# Fitting a Helical Minibinder to Syd

A methionine juts from a helix of Protein Syd, from Agarivorans, offering a flexible, nonpolar side chain for a partner to surround. Syd is the target here, and its partner is a 70-residue minibinder. All structures and binding effects described below come from computation rather than measurement.

Target sequence: MSSVISQPLSLVFNKFEQHWQSSAYPKVEYDEQWLSPCIIGEPEQQEVSWKPVLREDKGDFSGIERALEITLHPSIKAFYGDYFSETLAVDFQNNRIELVQAWNEQDFEMLLENIIGHVLMQRRLKQKETVFIASTEDEMQVVSIDNDSGEVVLEQLGKGIDRVLAKTLEEFVAKFELCD

Starting binder: MSEEIEELLEIFGDLEEDGDFEDEKDRDNFYAELIKAIIENSELSKEILELIDDDFVEEFYESYKKFIRR

Co-folded model of the target and the binder:
Amino acid sequence: MSSVISQPLSLVFNKFEQHWQSSAYPKVEYDEQWLSPCIIGEPEQQEVSWKPVLREDKGDFSGIERALEITLHPSIKAFYGDYFSETLAVDFQNNRIELVQAWNEQDFEMLLENIIGHVLMQRRLKQKETVFIASTEDEMQVVSIDNDSGEVVLEQLGKGIDRVLAKTLEEFVAKFELCD
Amino acid sequence: MSEEIEELLEIFGDLEEDGDFEDEKDRDNFYAELIKAIIENSELSKEILELIDDDFVEEFYESYKKFIRR
């Protein structure tokens, strides 16, 4: 018996897919050198439809955990390890943010590299360790997960956590609306 | 100082001196080598922290914010 789906993104991605099924799936520029399991159908006019896809082989975080000698919070592993997806623009409490996701396996490795780099900068600056999950309109600001608490926070790059946006990732994503 | 750190510093210095750090290919290669070195020897992360200065932090975050917003 398969387990119940417990991925925090599943309800929000299922909601978005229901919307797309009644309108249209999102489009991304087609690059035959940068394919993804997310691609649906064939490209037309250098664009192709796509949707988030639940990974069969969940993302592997053992390398980054060994490299940094840490344990990543389960929310971080779920956020980046459960799905492949393109960046998604969403509204959170009337603010547009763009959720970061891995497009394919190579992109997942690139995300891990940037996470490692960020944690090293935070250690140099003696800040709490966080992992980015979304960008905002302010280029020096990110939405992150606090690795210790699992809280979703607003962070100023180079300055640390500004404030808490949600107690958990599940609470955070439950409030998303699609941007049109 | 380990040879791995010396190699990383040489790569970083070349990128910074030539102004090539904003070239995504060269930046990606640098981060890939950094990650590979740390994965192969976790003690290397402690040595690297001693060598990261304010200029490195600034350059990292300039590259990082572009990566996040890709």

That methionine, target Met121, initially meets binder Ile52, Phe56, Val57, Phe60 and Tyr61. The binder's fourth helix supplies most of the interface, with help from its second and third. Each variant is built on the current lead, the best design so far, and compared with it.

## The fourth helix and its neighbors

The first variant changes tyrosine 64 to tryptophan and arginine 70 to tyrosine. Binder Tyr64 lies among target Asn114, Phe132 and Leu157 and hydrogen-bonds to His118, while the binder's terminal Arg70 bonds to Syd's Gln101 backbone and Asp107. This sequence is predicted to bind far more loosely than the start. No reliable bound arrangement emerges, so contacts cannot explain the loss, although tryptophan may be too bulky here.

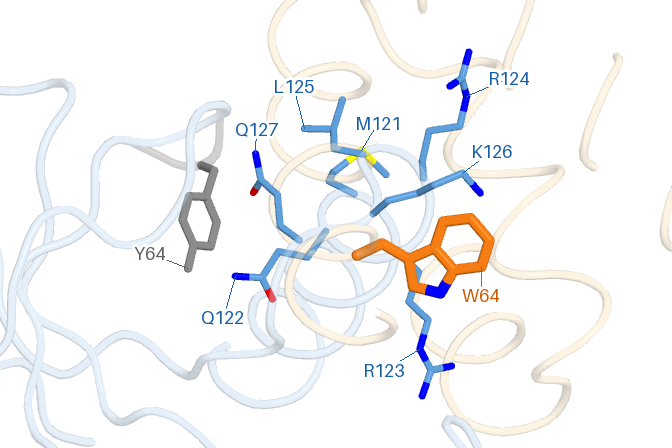
Tyrosine 64 to tryptophan, overlaid on the earlier pose with target Met121 through Gln127; old side chains are gray, new ones orange and target residues blue. These views use one predicted model apiece and draw its polar contacts as dashes; some don't hold up in repeat predictions, and the text doesn't count them.

Next come serine 42 to threonine and phenylalanine 60 to tyrosine. The loop serine hydrogen-bonds to target Glu69, and the phenylalanine covers target Gly117, His118 and Met121. The variant is modelled as engaging Syd far less strongly and is dropped. Its placement is uncertain; burying an added hydroxyl at position 60 is one possible cost.

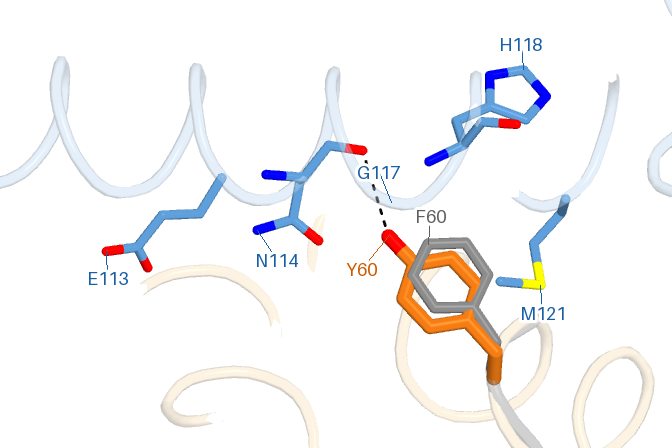
Phenylalanine 60 to tyrosine, with target Gly117, His118 and Met121.

Alanine 32 to serine alters a second-helix residue that grazes target Glu113, while tyrosine 64 to leucine replaces the ring beside target His118. This binder outperforms the start in predicted binding and becomes the current lead. Binder Ser32 hydrogen-bonds to target Glu113, which binder Lys36 now also touches. Leu64 still meets Syd's Asn114, His118 and Phe132, although both tyrosine hydrogen bonds to the histidine disappear. The new bond, a more compact nonpolar fit, or both may be responsible.

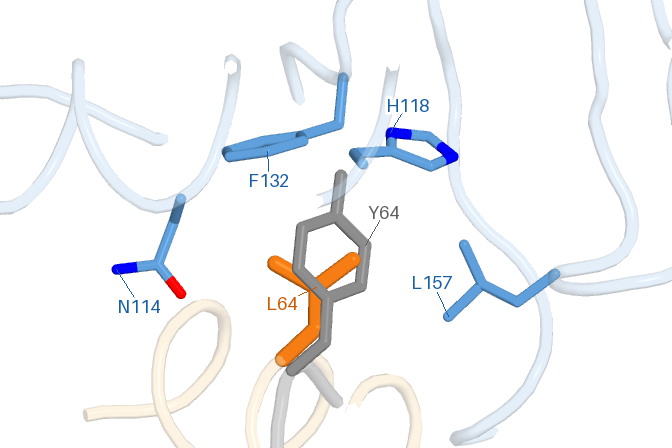
Tyrosine 64 to leucine, among target Asn114, His118, Phe132 and Leu157.

## Along the target's methionine-bearing helix

Glutamate 6 to lysine changes a position away from the interface, and isoleucine 39 to leucine changes one resting on target Ile116. The computed interaction is essentially undisturbed, and the current lead stays. Leucine keeps the same contact, as is plausible for a nonpolar side chain of equal size.

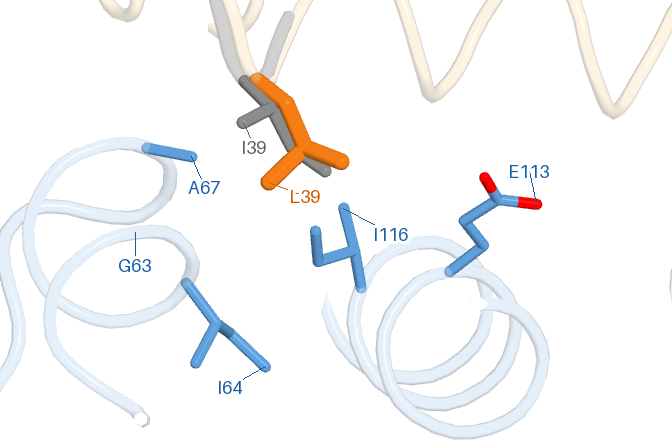
Isoleucine 39 to leucine, near target Ile64, Ala67 and Ile116.

Isoleucine 52 to threonine is paired with tyrosine 61 to glutamate. The loop isoleucine lies against target Met121 and Arg124, and the tyrosine spans target His118, Met121, Leu157 and Gly158. Placed in the current lead, the pair shifts predicted binding sharply downward and is discarded. Binder Thr52 retains only the backbone hydrogen bond to Syd's Arg124, and Glu61 touches only Syd's Met121. Stripping nonpolar cover from the methionine is a likely cause.

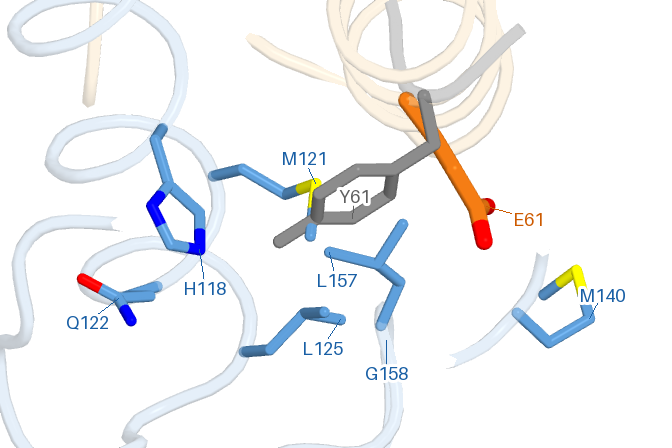
Tyrosine 61 to glutamate, with target His118, Met121 and Leu157.

Another variant combines isoleucine 35 to tyrosine with lysine 65 to isoleucine. The original isoleucine touches target Glu113 and Ile116, and the lysine forms a salt bridge with target Glu139. The sequence is predicted to bind more tightly and becomes the current lead. Binder Tyr35 extends to target Gly117 and Leu120, while Ile65 meets target Glu139, Met140 and Leu157. Both probably bury more surface, with glycine's lack of a side chain leaving room for the ring.

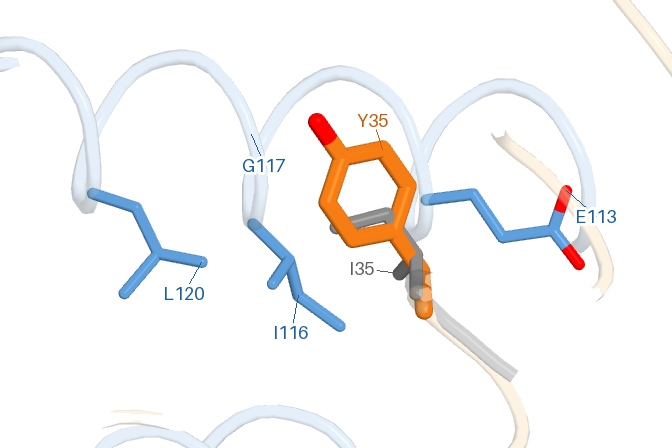
Isoleucine 35 to tyrosine, along target Glu113, Ile116, Gly117 and Leu120.

Glycine 13 to lysine, outside the interface, accompanies tyrosine 61 to lysine, which replaces the ring spanning Syd's His118, Met121, Leu157 and Gly158. This variant is expected to engage less strongly than the current lead and is set aside. Binder Lys61 reaches only the methionine and leucine, and binder Ile52 and Phe56 lose the methionine. Thinner packing may matter, but the effect of position 13 cannot be separated.

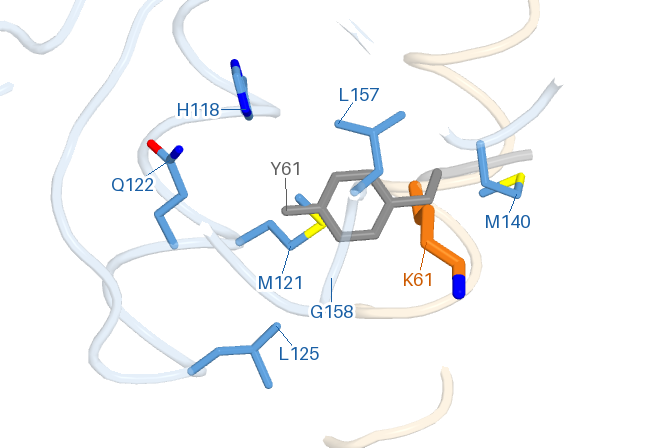
Tyrosine 61 to lysine, with target His118, Met121, Leu157 and Gly158.

## The second helix and the adjoining loop

Tyrosine 35 to isoleucine exchanges the ring lying along Syd's helix, and serine 45 to alanine changes a loop residue that brushes target Ala67 and Leu120. This binder underperforms the current lead in modelled binding and is not kept. Ile35 falls short of target Gly117 and Leu120, whereas binder Ala45 sits much as serine did, which points to the missing ring.

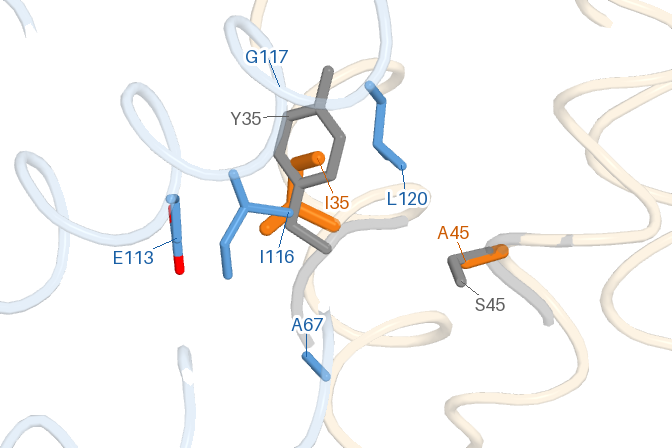
Tyrosine 35 to isoleucine and serine 45 to alanine, with target Ala67, Ile116 and Leu120.

The same ring changes in tyrosine 35 to glutamate, alongside phenylalanine 67 to threonine, at a fourth-helix position touching target Met110, Leu111, Asn114 and Phe132. The predicted interaction is undermined, and the current lead stands. Binder Glu35 puts a negative charge beside target Glu113, and Thr67 keeps only target Asn114. Repulsion and lost packing could both contribute.

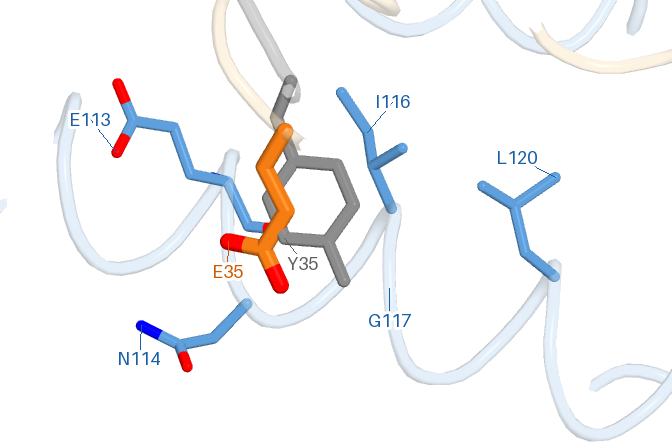
Tyrosine 35 to glutamate, near target Glu113, Ile116 and Gly117.

Serine 32 to threonine modifies the hydrogen-bond partner of target Glu113, while isoleucine 38 to leucine modifies a glancing contact with target Ala67 and Leu120. Together they leave computed binding about where it was, and neither is adopted. Threonine's hydroxyl preserves the bond. Binder Leu38 settles against target Ala67, perhaps offsetting contacts lost elsewhere.

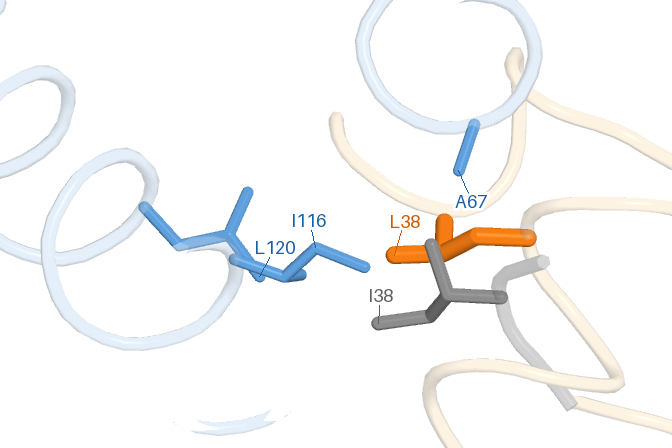
Isoleucine 38 to leucine, with target Ala67, Ile116 and Leu120.

Lysine 36 to arginine comes with serine 42 to isoleucine. Here the lysine only skims target Glu113, and the serine rests on target Ala67. The sequence is predicted to bind more loosely and is dropped. Binder Ile42 adds a contact with target Ile116, but Arg36 finds no steady partner, the Ser32 hydrogen bond breaks, and Tyr35 trades Syd's Glu113 and Ile116 for a bond to Asn114. The larger loop residue may displace the second helix.

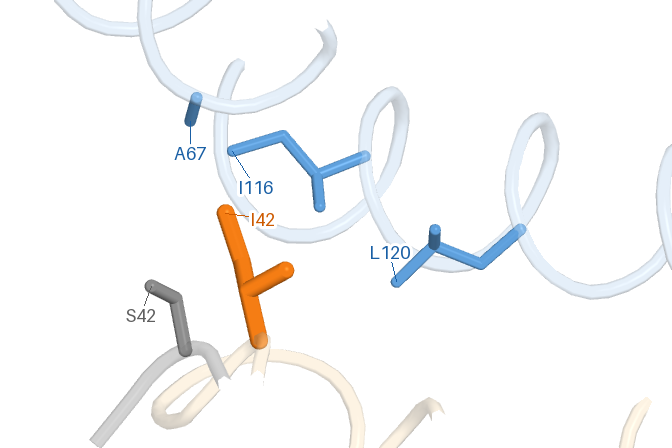
Serine 42 to isoleucine, with the old binder overlaid on the new pose beside target Ala67, Ile116 and Leu120.

## The rim of the interface

Tyrosine 61 to phenylalanine removes a hydroxyl from the ring beside target Met121, and arginine 70 to proline replaces the partner of target Gln101 and Asp107. The variant is modelled as engaging about as strongly as the current lead, which is retained. Binder Phe61 keeps the ring's contacts and adds target Leu125, while Pro70 makes no lasting contact. The hydroxyl and the terminal bonds appear dispensable, unless opposing effects cancel.

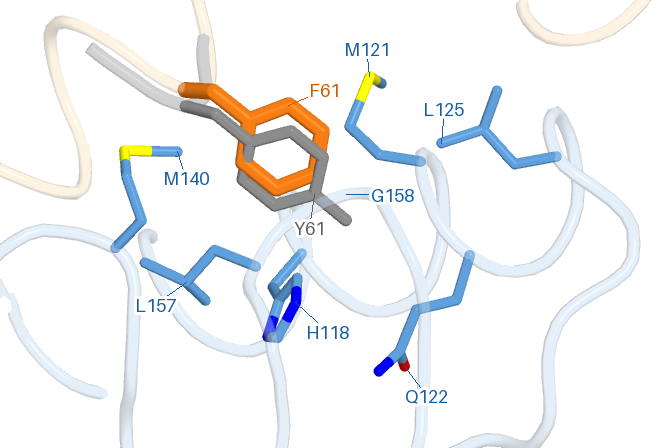
Tyrosine 61 to phenylalanine, with target Met121, Leu125 and Leu157.

Serine 42 to glycine, at the contact with target Ala67, is now combined with tyrosine 61 to lysine, beside target Met121. This binder surpasses the current lead in predicted binding and replaces it. Gly42 merely brushes Syd's Arg66 and Ala67, and Lys61 again meets Syd's Met121 and Leu157. Binder Ile39 gains target Ile64, while binder Leu44 and Ile52 take over from Leu49 against target Leu120. Since the same lysine appeared in a weaker variant, a loop resettling around glycine is the likelier explanation, though neither mutation is tested alone.

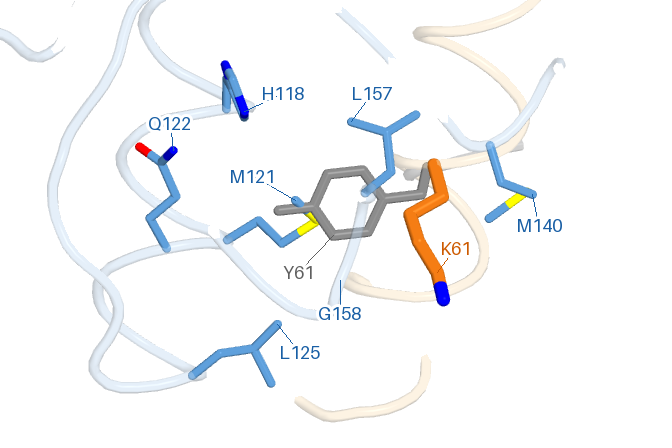
Tyrosine 61 to lysine, near target Met121, Met140 and Leu157.

Phenylalanine 21 to isoleucine affects a loop with no steady target contact, and leucine 49 to glutamate affects a third-helix residue just within reach of target Leu120. The computed interaction is severely undermined, so both are discarded. Binder Glu49 actually gains a salt bridge to target Arg123, and the contacts do not explain the loss. Either mutation might disturb the binder's own fold.

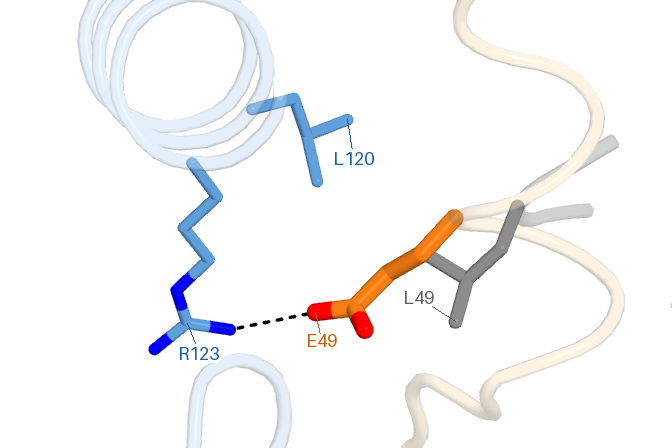
Leucine 49 to glutamate, with target Leu120 and Arg123.

## Two nonpolar patches and the binder's tail

Isoleucine 39 to threonine is joined by isoleucine 65 to lysine. The first isoleucine now nestles among target Gly63, Ile64, Leu112 and Ile116; the second touches target Glu139 and Leu157. The pair shifts predicted binding very unfavorably and is not kept. Binder Lys65 restores the salt bridge to Syd's Glu139, but Thr39 hardly reaches the target, and binder Ser32 loses its hydrogen bond. The charge pair apparently cannot compensate for a vacated nonpolar patch.

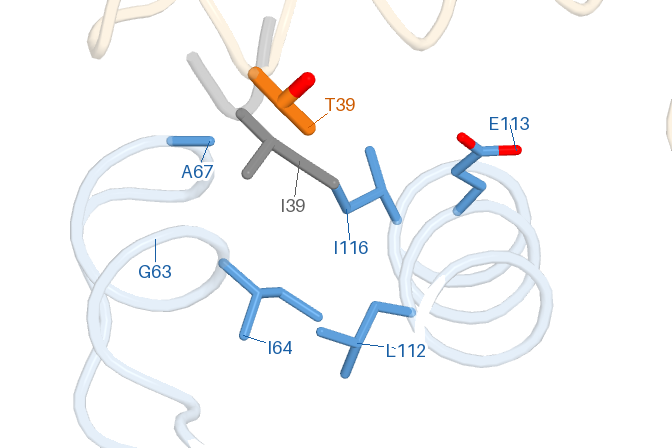
Isoleucine 39 to threonine, among target Gly63, Ile64, Leu112 and Ile116.

Isoleucine 39 to serine changes that same contact, while leucine 64 to tryptophan changes the residue against target Asn114, Phe132 and Leu157. The sequence is expected to bind far more loosely, leaving the current lead in place. Binder Ser39 only grazes target Ala67, and Trp64 meets target His118, Phe132, Val142 and Leu157. Serine is probably too small and polar, and the large ring may unsettle neighboring contacts.

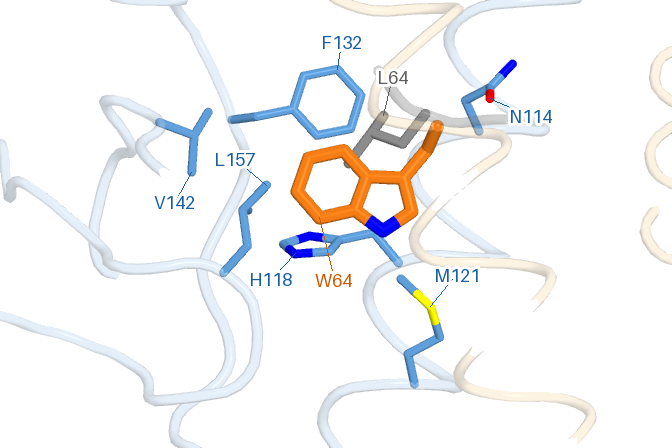
Leucine 64 to tryptophan, with target His118, Phe132, Val142 and Leu157.

Glycine 42 to aspartate alters the loop skimming target Arg66 and Ala67, and arginine 70 to phenylalanine replaces the residue bonded to target Gln101 and Asp107. The variant is predicted to engage far less strongly and is rejected. No dependable pose is available to explain this. Because proline was tolerated at position 70, losing the loop glycine is one suspect, though an aromatic tail is another.

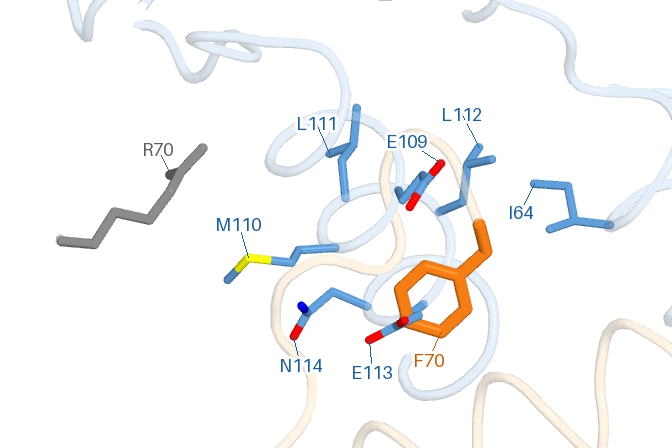
Arginine 70 to phenylalanine, overlaid on the earlier pose with target Ile64 and Glu109 through Asn114.

## The whole interface

The best design carries six mutations: alanine 32 to serine, isoleucine 35 to tyrosine, serine 42 to glycine, tyrosine 61 to lysine, tyrosine 64 to leucine and lysine 65 to isoleucine. It is predicted to bind far better than the start, with a confidently modelled interface.

Final binder: MSEEIEELLEIFGDLEEDGDFEDEKDRDNFYSELYKAIIENGELSKEILELIDDDFVEEFKESLIKFIRR

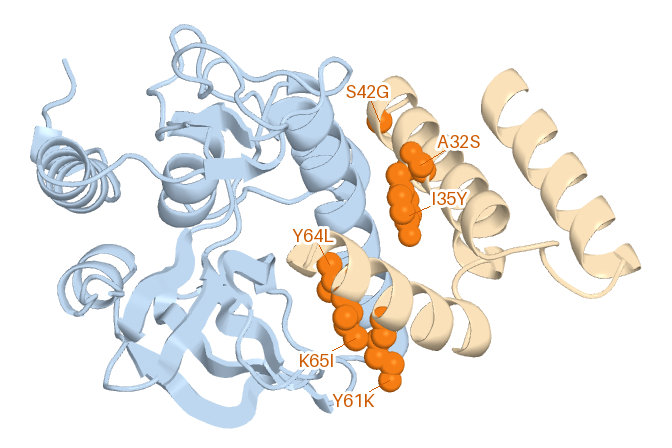
The final complex, with the target pale blue, the binder pale orange and side chains that differ from the start as orange spheres.

The predictions favor broad nonpolar cover along Syd's methionine-bearing helix. Binder Phe56, Val57 and Phe60 surround target Met121, while an aromatic ring at binder position 35 lies over target Gly117, and isoleucine or leucine at 39 meets target Ile116. Binder Leu64, Phe67 and Ile68 gather around target Phe132, with binder Ile65 against target Leu157.

Polar contacts border this core: a small hydroxyl residue at binder position 32 pairs with target Glu113, and binder Asp54 with target Arg124. The favored design has glycine at 42, and position 61 accepts tyrosine, phenylalanine or, depending on context, lysine.

Because mutations come in pairs, individual warnings remain inferences. The predictions disfavor small polar residues at binder position 39, glutamate at 35, 49 or 61, tryptophan at 64, side chains larger than serine at 42, and possibly aromatic residues at 70. Above all, they favor preserving nonpolar packing over trading it for a salt bridge.